# Nanobody changes against an SCP2 sterol-binding domain protein

The target is a bacterial SCP2 sterol-binding domain-containing protein, and the binder is a nanobody.

Target sequence: MAEGELSPQEIMDRIPAAFQPEKAQGVTAIFQWDISGPTGGHWYVEIKDGTCEVHDGDAASPNITLTLGDENFVKLLSGRLDGTMAFMTGKLKIKGDMGLAMKLQQLFRISA

Starting nanobody: QVQLQESGGGLVQPGGSLRLSCSASGSISSISILGWYRQALGKQRELVANINSDGETDYIDSVKGRFTISRDNAKNMVYLQMNSLKPEDTAVYFCNAKPRGEIGFGPEGDYWGQGTQVTVSS

This is the structural model for those sequences.
């Protein structure tokens, strides 16, 4: 793991702080993240009423499920892997509302 | 505020090569992902290749092994070497830059060049 690079758990711990409530108006959604690999896990991110919560495990009815490996997840959330390219090349699998994947860019600001 | 300008397009026979260049008006060292898109007549613009600040590259399957993206931060240049060109590579090619601090899931908020035409025909 590169020096200063966050693990998937550390990224998930920081997701609420990266959330931009002013850009989430009208958004109610559950993002399921299924991350494989040695540092992976399952988390879901719930956005409702301008708030953002991260939970361990599987949501009962996620609006979208994003599946990828732990190294690719870290790159995606640090801006080093383009999400469209990851989807096109099979590194990222998406099930559900694809429009919500497009909203990730506006909903979260990831500091370097 | 980055302005991008492509060059190097042209007419080439199948099997030929072209090298596209993209000049940036400002430092590209602060840009997390640089890339190339293409748009064929009557089609939607599609991602072709990108390169991140660590120098890691990604390509769509149809060009992998034939195209090579590179960047020169000192010269603020991005390149796309295109070998073994096919008629289906005919398109306008656009240089693209993604601002730092965003999760990139599409072209919204990106900086774009005006495009350069590549035509592969006998």
């Amino acid at each position: 793991m590169a020096e200063g690079e966050l693990s998937p758990q550390e990224i998930m711990d920081r997701i609420p702080a990266a959330f931009q409530p002013e850009k989430a108006q009208g958004v109610t959604a559950i993002f399921q993240w299924d991350i494989s690999g040695p540092t992976g896990g399952h988390w879901y991110v719930e956005i409702k009423d301008g708030t953002c919560e991260v939970h361990d495990g599987d949501a009962a009815s996620p609006n979208i499920t994003l599946t990828l490996g732990d190294e690719n997840f870290v790159k995606l959330l640090s801006g080093r892997l383009d999400g469209t390219m990851a989807f096109m090349t099979g590194k990222l699998k998406i099930k559900g509302d694809m429009g919500l994947a497009m909203k990730l860019q506006q909903l979260f600001r990831i500091s370097a | 505020q980055v302005q991008l300008q492509e060059s190097g397009g042209g007419l080439v026979q199948p099997g030929g090569s072209l090298r596209l260049s993209c000049s940036a008006s400002g430092s590209i060292s602060s840009i997390s992902i640089l890339g190339w898109y293409r748009q064929a007549l009557g089609k939607q613009r599609e991602l072709v290749a990108n390169i991140n600040s660590d120098g890691e590259t990604d390509y769509i399957d149809s060009v992998k092994g034939r195209f090579t993206i590179s960047r020169d931060n000192a010269k603020n240049m991005v390149y796309l070497q295109m070998n073994s060109l096919k008629p289906e590579d005919t398109a306008v090619y656009f240089c693209n830059a993604k601002p730092r601090g965003e999760i990139g899931f599409g072209p919204e908020g990106d900086y774009w060049g005006q495009g350069t035409q590549v035509t592969v025909s006998s």

Every structure and outcome below comes from computation, and none has been measured in a laboratory. Residues are numbered sequentially along each chain, not by an antibody scheme.

## p.Ile103Tyr

The starting nanobody is the first incumbent. What happens if Ile103, in the binder's CDR3, becomes tyrosine?

The change is predicted to weaken binding. Ile103 sits against target Leu76, Leu77 and Ile110. Tyr103 keeps Leu77 and Ile110 but trades Leu76 for Ser78 and Ala112, and the modelled binder shifts. Nearby, Glu102 loses its hydrogen bond to Gln105, and Gly104 loses its backbone pairing with Gly83. A likely reason is that the larger, more polar tyrosine suits this greasy patch less well than isoleucine.

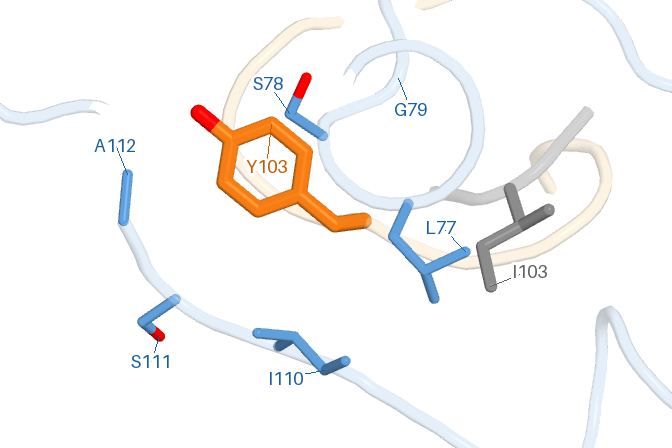
Close-up of p.Ile103Tyr, with the old side chain gray, the new one orange and target residues including Leu77, Ser78, Ile110 and Ala112 blue; the old binder is laid onto the new pose. These views use one predicted model apiece and draw its polar contacts as dashes; the description keeps to bonds found in a majority of the models.

## p.Phe105Asn + p.Glu108Asp

Further along CDR3, can asparagine replace Phe105 while aspartate replaces Glu108?

Predicted binding is weaker for this mutant, so the incumbent stays. Phe105 starts out packed among target Gly83, Leu92, Ala101, Met102 and Leu104; Asn105 holds no lasting contact. Asp108 also loses the backbone hydrogen bond that Glu108 makes to Gln105. Small, polar asparagine probably cannot replace an aromatic ring among these mostly nonpolar residues, though the pair does not separate the two effects.

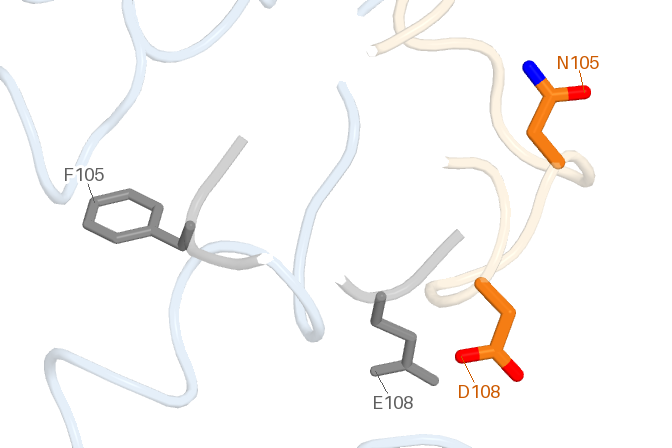
Close-up of p.Phe105Asn + p.Glu108Asp, with the old binder laid onto the new pose and no target residue near enough to be drawn.

## p.Ser32Thr

Does Ser32, in CDR1, tolerate an extra methyl group?

The change is predicted to be neutral, and the incumbent is kept. Serine's side chain hydrogen-bonds to the backbone of target Gly79, and threonine's does the same. Both side chains carry a hydroxyl, which plausibly explains the match.

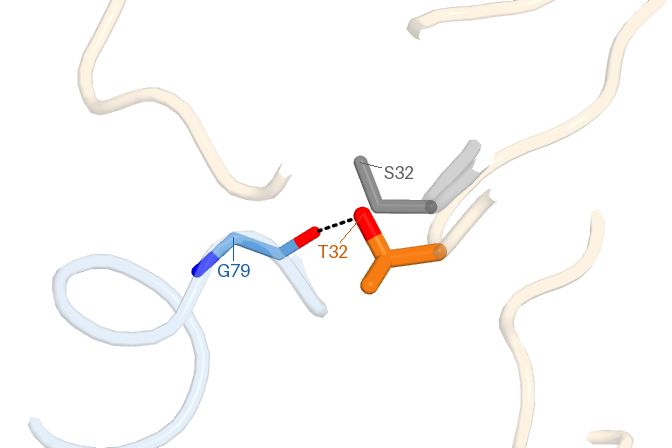
Close-up of p.Ser32Thr beside target Gly79.

## p.Lys98Ser + p.Arg100Lys

What if two basic CDR3 residues change together, Lys98 to serine and Arg100 to lysine?

This mutant is predicted to bind much more weakly. In the incumbent, Lys98 packs on target Asp82 and forms a salt bridge with it, while Arg100 only grazes Arg109 and Ala112. The model finds no clear placement for the mutant, so its new contacts cannot be read. Serine has no charge to offer Asp82, which may contribute, but the pair leaves the blame unassigned.

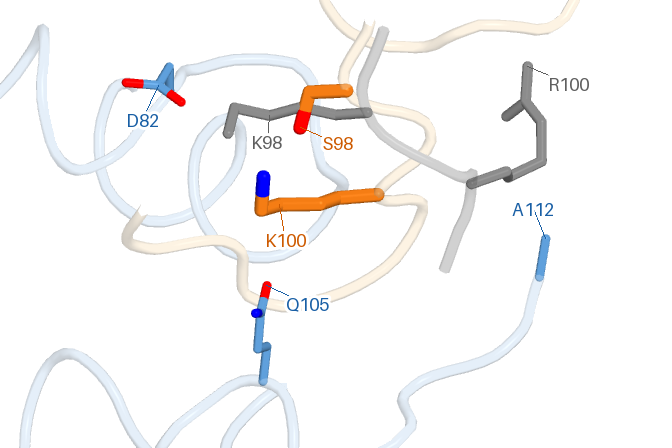
Close-up of p.Lys98Ser + p.Arg100Lys, with target Asp82, Gln105 and Ala112 drawn.

## p.Arg100Leu

Does Arg100 matter when it changes alone, here to leucine?

On its own this change is predicted to be neutral, and it is not carried forward. Arginine has only glancing contact with target Arg109 and Ala112, and leucine keeps a slight touch on Ala112. Phe105 loses Met102, without a visible cost. The likely reason is that position 100 has little contact to lose.

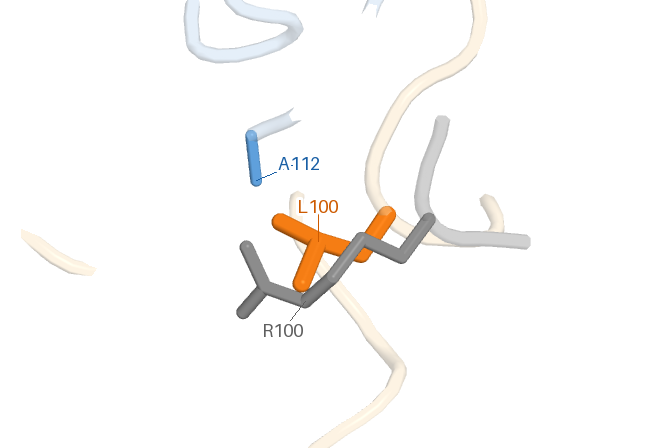
Close-up of p.Arg100Leu, with target Ala112 drawn.

## p.Gly101Phe + p.Gly106Leu

CDR3 also holds two glycines, Gly101 and Gly106. Can they become phenylalanine and leucine?

Predicted binding is much weaker. Gly101 lies loosely against target Arg109 and Ile110, while Gly106 gives a backbone hydrogen bond to Thr84. With both replaced, no clear placement emerges. Two bulky side chains where there were none may crowd the loop, although the mutant cannot show which one matters more.

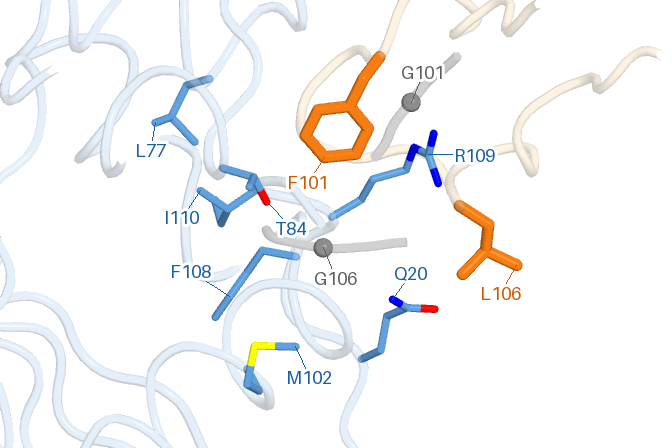
Close-up of p.Gly101Phe + p.Gly106Leu, with target residues including Leu77, Thr84, Met102, Phe108 and Ile110 drawn.

## p.Glu56Asp + p.Pro107Asp

What follows when Glu56 in CDR2 shortens to aspartate and Pro107 in CDR3 also becomes aspartate?

The pair is predicted to strengthen binding, and both changes enter the incumbent. Asp56 preserves the salt bridge with target Lys75, as expected from its matching negative charge. Asp107 gains a faint touch on Gln105, where proline has no lasting contact. Phe105 now reaches Thr84, and Gly106 adds a backbone hydrogen bond to Gln105, while Ile103 loses Leu76. The two changes are never tested apart, so neither earns sole credit.

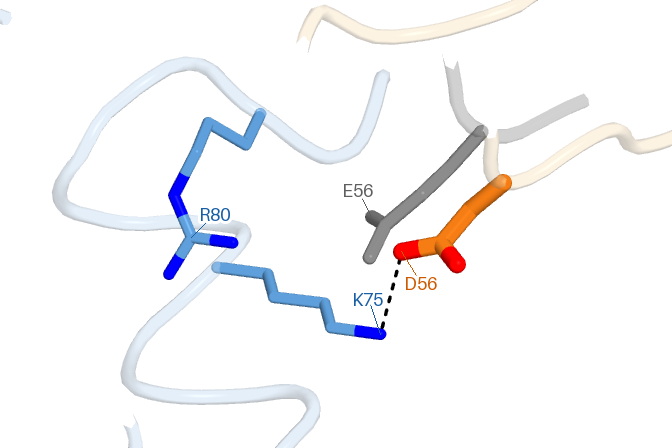
Close-up of p.Glu56Asp, with target Lys75 and Arg80 drawn.

## p.Asp54Glu + p.Ile103Arg

Can Asp54 in CDR2 lengthen to glutamate while Ile103 becomes arginine?

This mutant is predicted to bind much more weakly. Glu54 keeps the salt bridge with target Arg80 and also packs on it. At position 103, isoleucine contacts Leu77, Leu104 and Ile110 and pairs by backbone with Gln105; arginine retains only Ile110. Placing a charge in a largely nonpolar patch is a plausible cause, but glutamate's part remains untested.

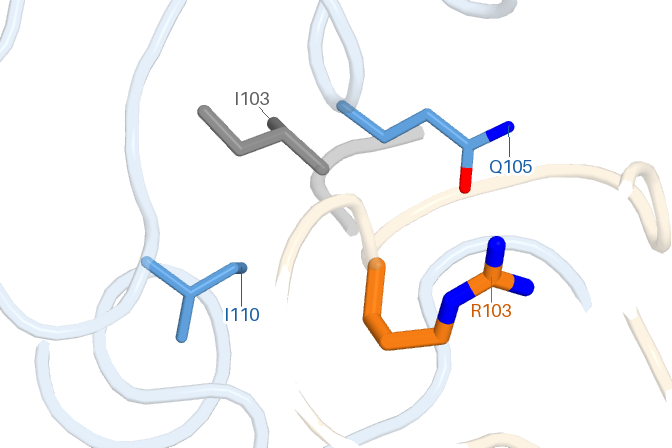
Close-up of p.Ile103Arg, with the old binder laid onto the new pose and target Gln105 and Ile110 drawn.

## p.Asn52Thr

Asn52 also belongs to CDR2. Will threonine serve there?

It is predicted to be strongly deleterious, and the incumbent stands. Asparagine packs on target Arg80 and its side chain hydrogen-bonds to that residue's backbone. Threonine keeps the packing but loses the hydrogen bond. New contacts from Ile60 to Met85 and from Gly101 to Ile110 do not make up for it. Threonine lacks asparagine's amide group, which probably accounts for the missing bond.

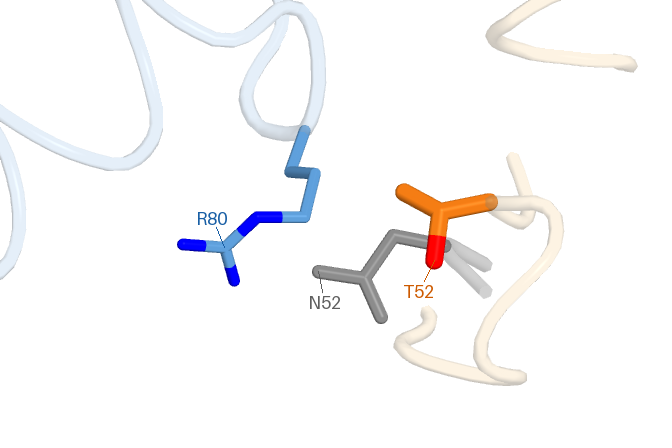
Close-up of p.Asn52Thr beside target Arg80.

## p.Asp56Ser + p.Glu102Trp

What does the model make of serine at position 56 together with tryptophan in place of Glu102 in CDR3?

Predicted binding is much weaker, despite many new contacts. Trp102 spreads over target Ile15, Ala18, Leu77, Phe108, Arg109 and Ile110, and hydrogen-bonds to the backbone of Leu77. Meanwhile, uncharged Ser56 loses the salt bridge with Lys75, and Ile103 gives up both Ile110 and its backbone pairing with Gln105. The bulky tryptophan may displace its neighbor, but serine could be equally responsible.

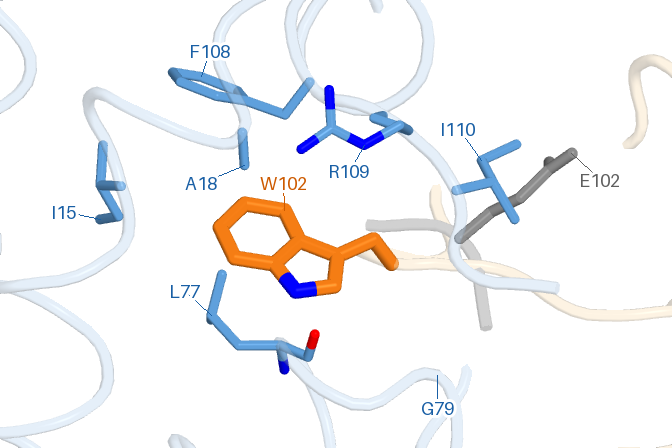
Close-up of p.Glu102Trp, with target residues including Ile15, Ala18, Leu77, Phe108 and Ile110 drawn.

## p.Gly104Tyr

Gly104 lies near the tip of CDR3. Can it carry a tyrosine?

The change is predicted to be beneficial, and Tyr104 joins the incumbent. The backbone pairing with target Gly83 survives, and the new side chain packs on Gly79. Glu102 gains a salt bridge with Arg109, while Phe105 gains Leu104 and exchanges its backbone hydrogen bond to Thr84 for one to Gln105. Ile103 loses its backbone pairing with Gln105. Glycine has no side chain to offer, so the added surface may explain the gain.

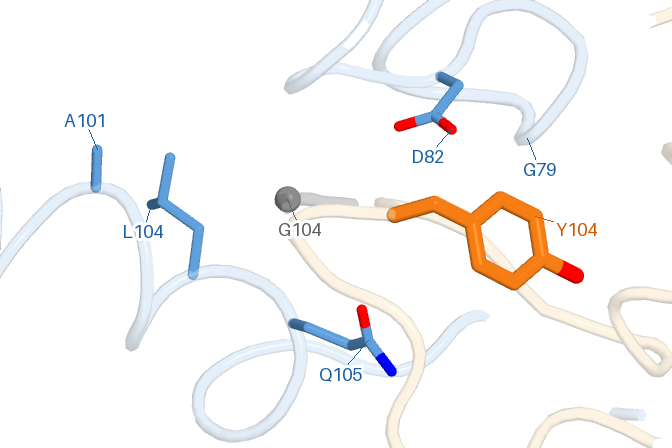
Close-up of p.Gly104Tyr, with target Gly79, Asp82, Ala101, Leu104 and Gln105 drawn.

## p.Tyr104Asp

Would aspartate do as well as tyrosine at position 104?

Predicted binding is weaker than the incumbent's. Aspartate keeps the backbone pairing with target Gly83 but loses tyrosine's packing on Gly79. Phe105 also loses Ile94, and Gly106 loses its backbone hydrogen bond to Thr84. The smaller, charged side chain probably offers less packing surface.

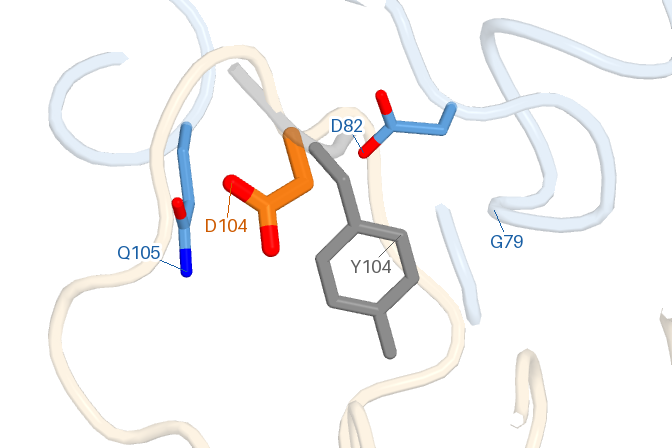
Close-up of p.Tyr104Asp, with target Gly79, Asp82 and Gln105 drawn.

## p.Ile33Trp + p.Tyr104Val

What if Ile33 in CDR1 becomes tryptophan as Tyr104 becomes valine?

This mutant is predicted to bind much more weakly. Trp33 touches the same target residues as isoleucine: Arg80, Leu81 and Asp82. Val104 moves from Gly79 to Leu104 and Gln105, and no longer pairs with Gly83. The grip on Arg80 also suffers, with Asn52 losing its contacts there and Asp54 its salt bridge. Tryptophan's bulk may disturb this region, but the pair does not prove it.

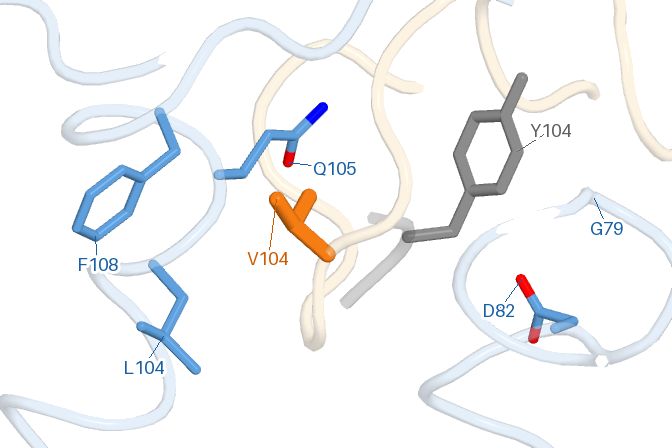
Close-up of p.Tyr104Val, with target Gly79, Asp82, Leu104, Gln105 and Phe108 drawn.

## p.Phe105Leu

Is leucine, also nonpolar, enough at position 105?

The change is predicted to weaken binding greatly. Phenylalanine contacts target Gly83, Leu92, Ile94, Ala101, Met102 and Leu104, whereas leucine reaches only Gly83, Ala101 and Leu104. Tyr104 also loses Gly79. Leucine is smaller and lacks an aromatic ring, so it probably fills the site less completely.

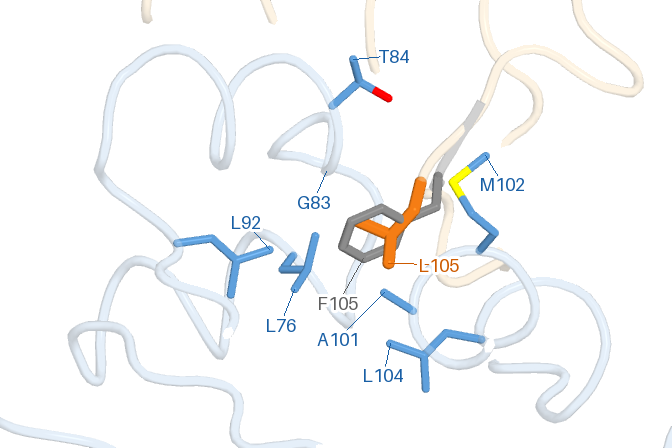
Close-up of p.Phe105Leu, with target residues including Gly83, Leu92, Ala101, Met102 and Leu104 drawn.

## p.Tyr104Lys + p.Phe105His

How does the incumbent fare with lysine at 104 and histidine at 105?

Much worse: predicted binding drops sharply. Neither new side chain holds a lasting target contact, and the modelled binder shifts. The salt bridge from Glu102 to Arg109 disappears too. Histidine is aromatic but more polar than phenylalanine, a plausible handicap here, though lysine changes at the same time.

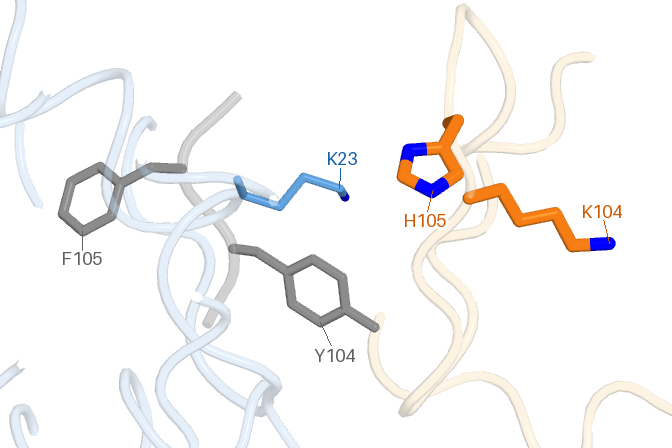
Close-up of p.Tyr104Lys + p.Phe105His, with the old binder laid onto the new pose and target Lys23 drawn.

## p.Asp58Tyr

Can Asp58, at the end of CDR2, become tyrosine?

The change is predicted to be strongly deleterious. Asp58 packs on target Met85 and forms a salt bridge with Lys91. The model gives tyrosine no clear placement, so its own contacts remain unknown. Tyrosine lacks the negative charge needed to pair with Lys91, which is the likeliest loss.

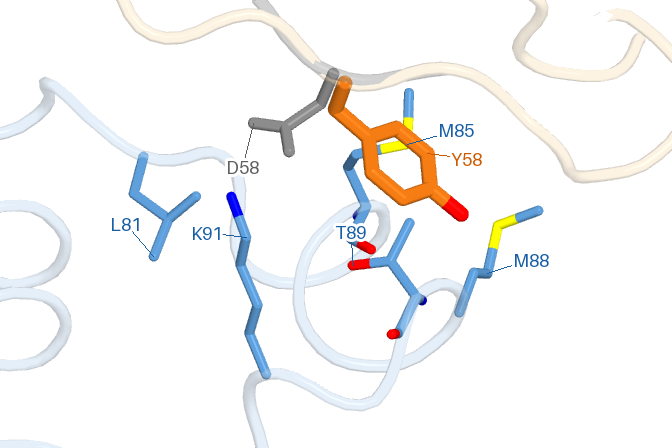
Close-up of p.Asp58Tyr, with the mutant laid onto the earlier design's pose and target residues including Met85 and Lys91 drawn.

## p.Glu102Arg + p.Tyr104Val

Valine returns at position 104, this time with arginine at 102. How does this pair compare?

It is predicted to strengthen binding by a large margin, and both changes enter the incumbent. Arg102 gives up the salt bridge with target Arg109 and packs on Gln105 instead. Val104 packs on Gly79 and Asp82 and keeps the backbone pairing with Gly83. Gly101 gains a backbone pairing with Ile110, and Phe105 regains Thr84. These contacts do not fully explain so large a gain, nor do they divide the credit.

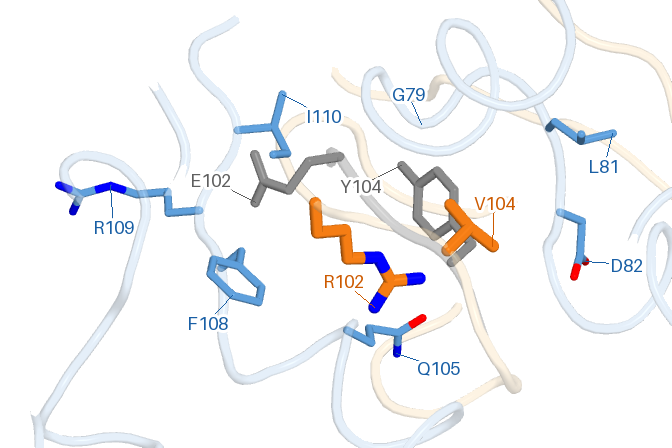
Close-up of p.Glu102Arg + p.Tyr104Val, with target residues including Gly79, Asp82, Gln105, Arg109 and Ile110 drawn.

## p.Ile33Phe + p.Phe105Leu

Can phenylalanine at 33 accompany leucine at 105?

Predicted binding is weaker, so neither change is kept. Phe33 holds target Arg80, Leu81 and Asp82 and adds Gly79, but Leu105 loses Thr84, Leu92 and Ile94. Ser32 loses its hydrogen bond to Gly79, and Asp54 its salt bridge with Arg80. Leucine's smaller size again offers a reason, while the effect of Phe33 stays unresolved.

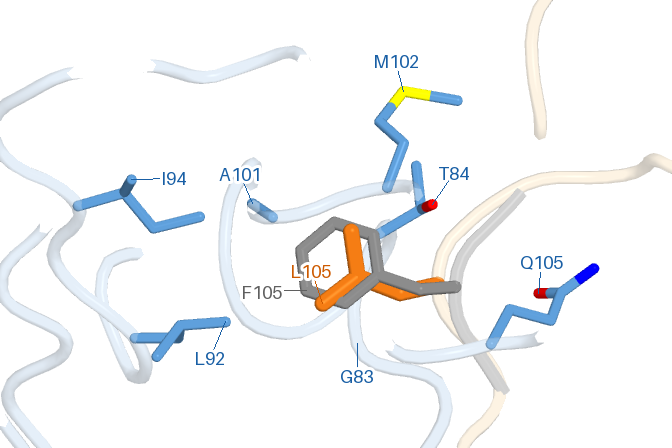
Close-up of p.Phe105Leu, with target residues including Gly83, Thr84, Leu92, Ile94 and Met102 drawn.

## The final design

The overall best is the incumbent carrying Asp56, Arg102, Val104 and Asp107. Its predicted binding is much stronger than the starting nanobody's, and its interface is modelled with confidence.

Final nanobody: QVQLQESGGGLVQPGGSLRLSCSASGSISSISILGWYRQALGKQRELVANINSDGDTDYIDSVKGRFTISRDNAKNMVYLQMNSLKPEDTAVYFCNAKPRGRIVFGDEGDYWGQGTQVTVSS

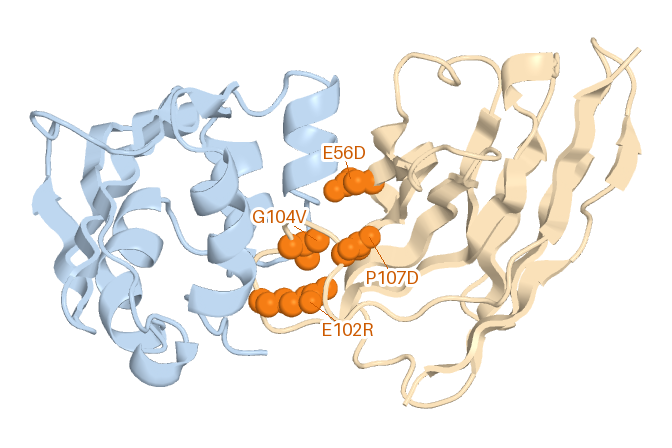
The whole final complex, with the target pale blue, the binder pale orange and the side chains that differ from the start shown as orange spheres.

## What this target wants from a binder

The predictions favor a nonpolar CDR3 core. Phe105 is its clearest anchor: leucine alone is predicted to be costly, and asparagine and histidine fail in pairs. Position 103 favors isoleucine; tyrosine alone is worse, and arginine fails alongside another change.

Around that core, the predictions favor matched charges. Asp58 faces Lys91, and its loss to tyrosine is costly. Asp54 faces Arg80, Asp56 faces Lys75 and Lys98 faces Asp82, although changes at these three positions are tested only in pairs. Asn52 is worth keeping for its side-chain hydrogen bond to Arg80's backbone, while position 32 accepts either serine or threonine.

Position 104 depends on its surroundings. Tyrosine beats glycine and aspartate, yet valine appears in both a much weaker pair and a much stronger one, the latter with Arg102. Bulk at Gly101 and Gly106 together is best avoided, as is trading the Asp56 charge for broad tryptophan contact at 102. Position 100 looks permissive, at least to leucine.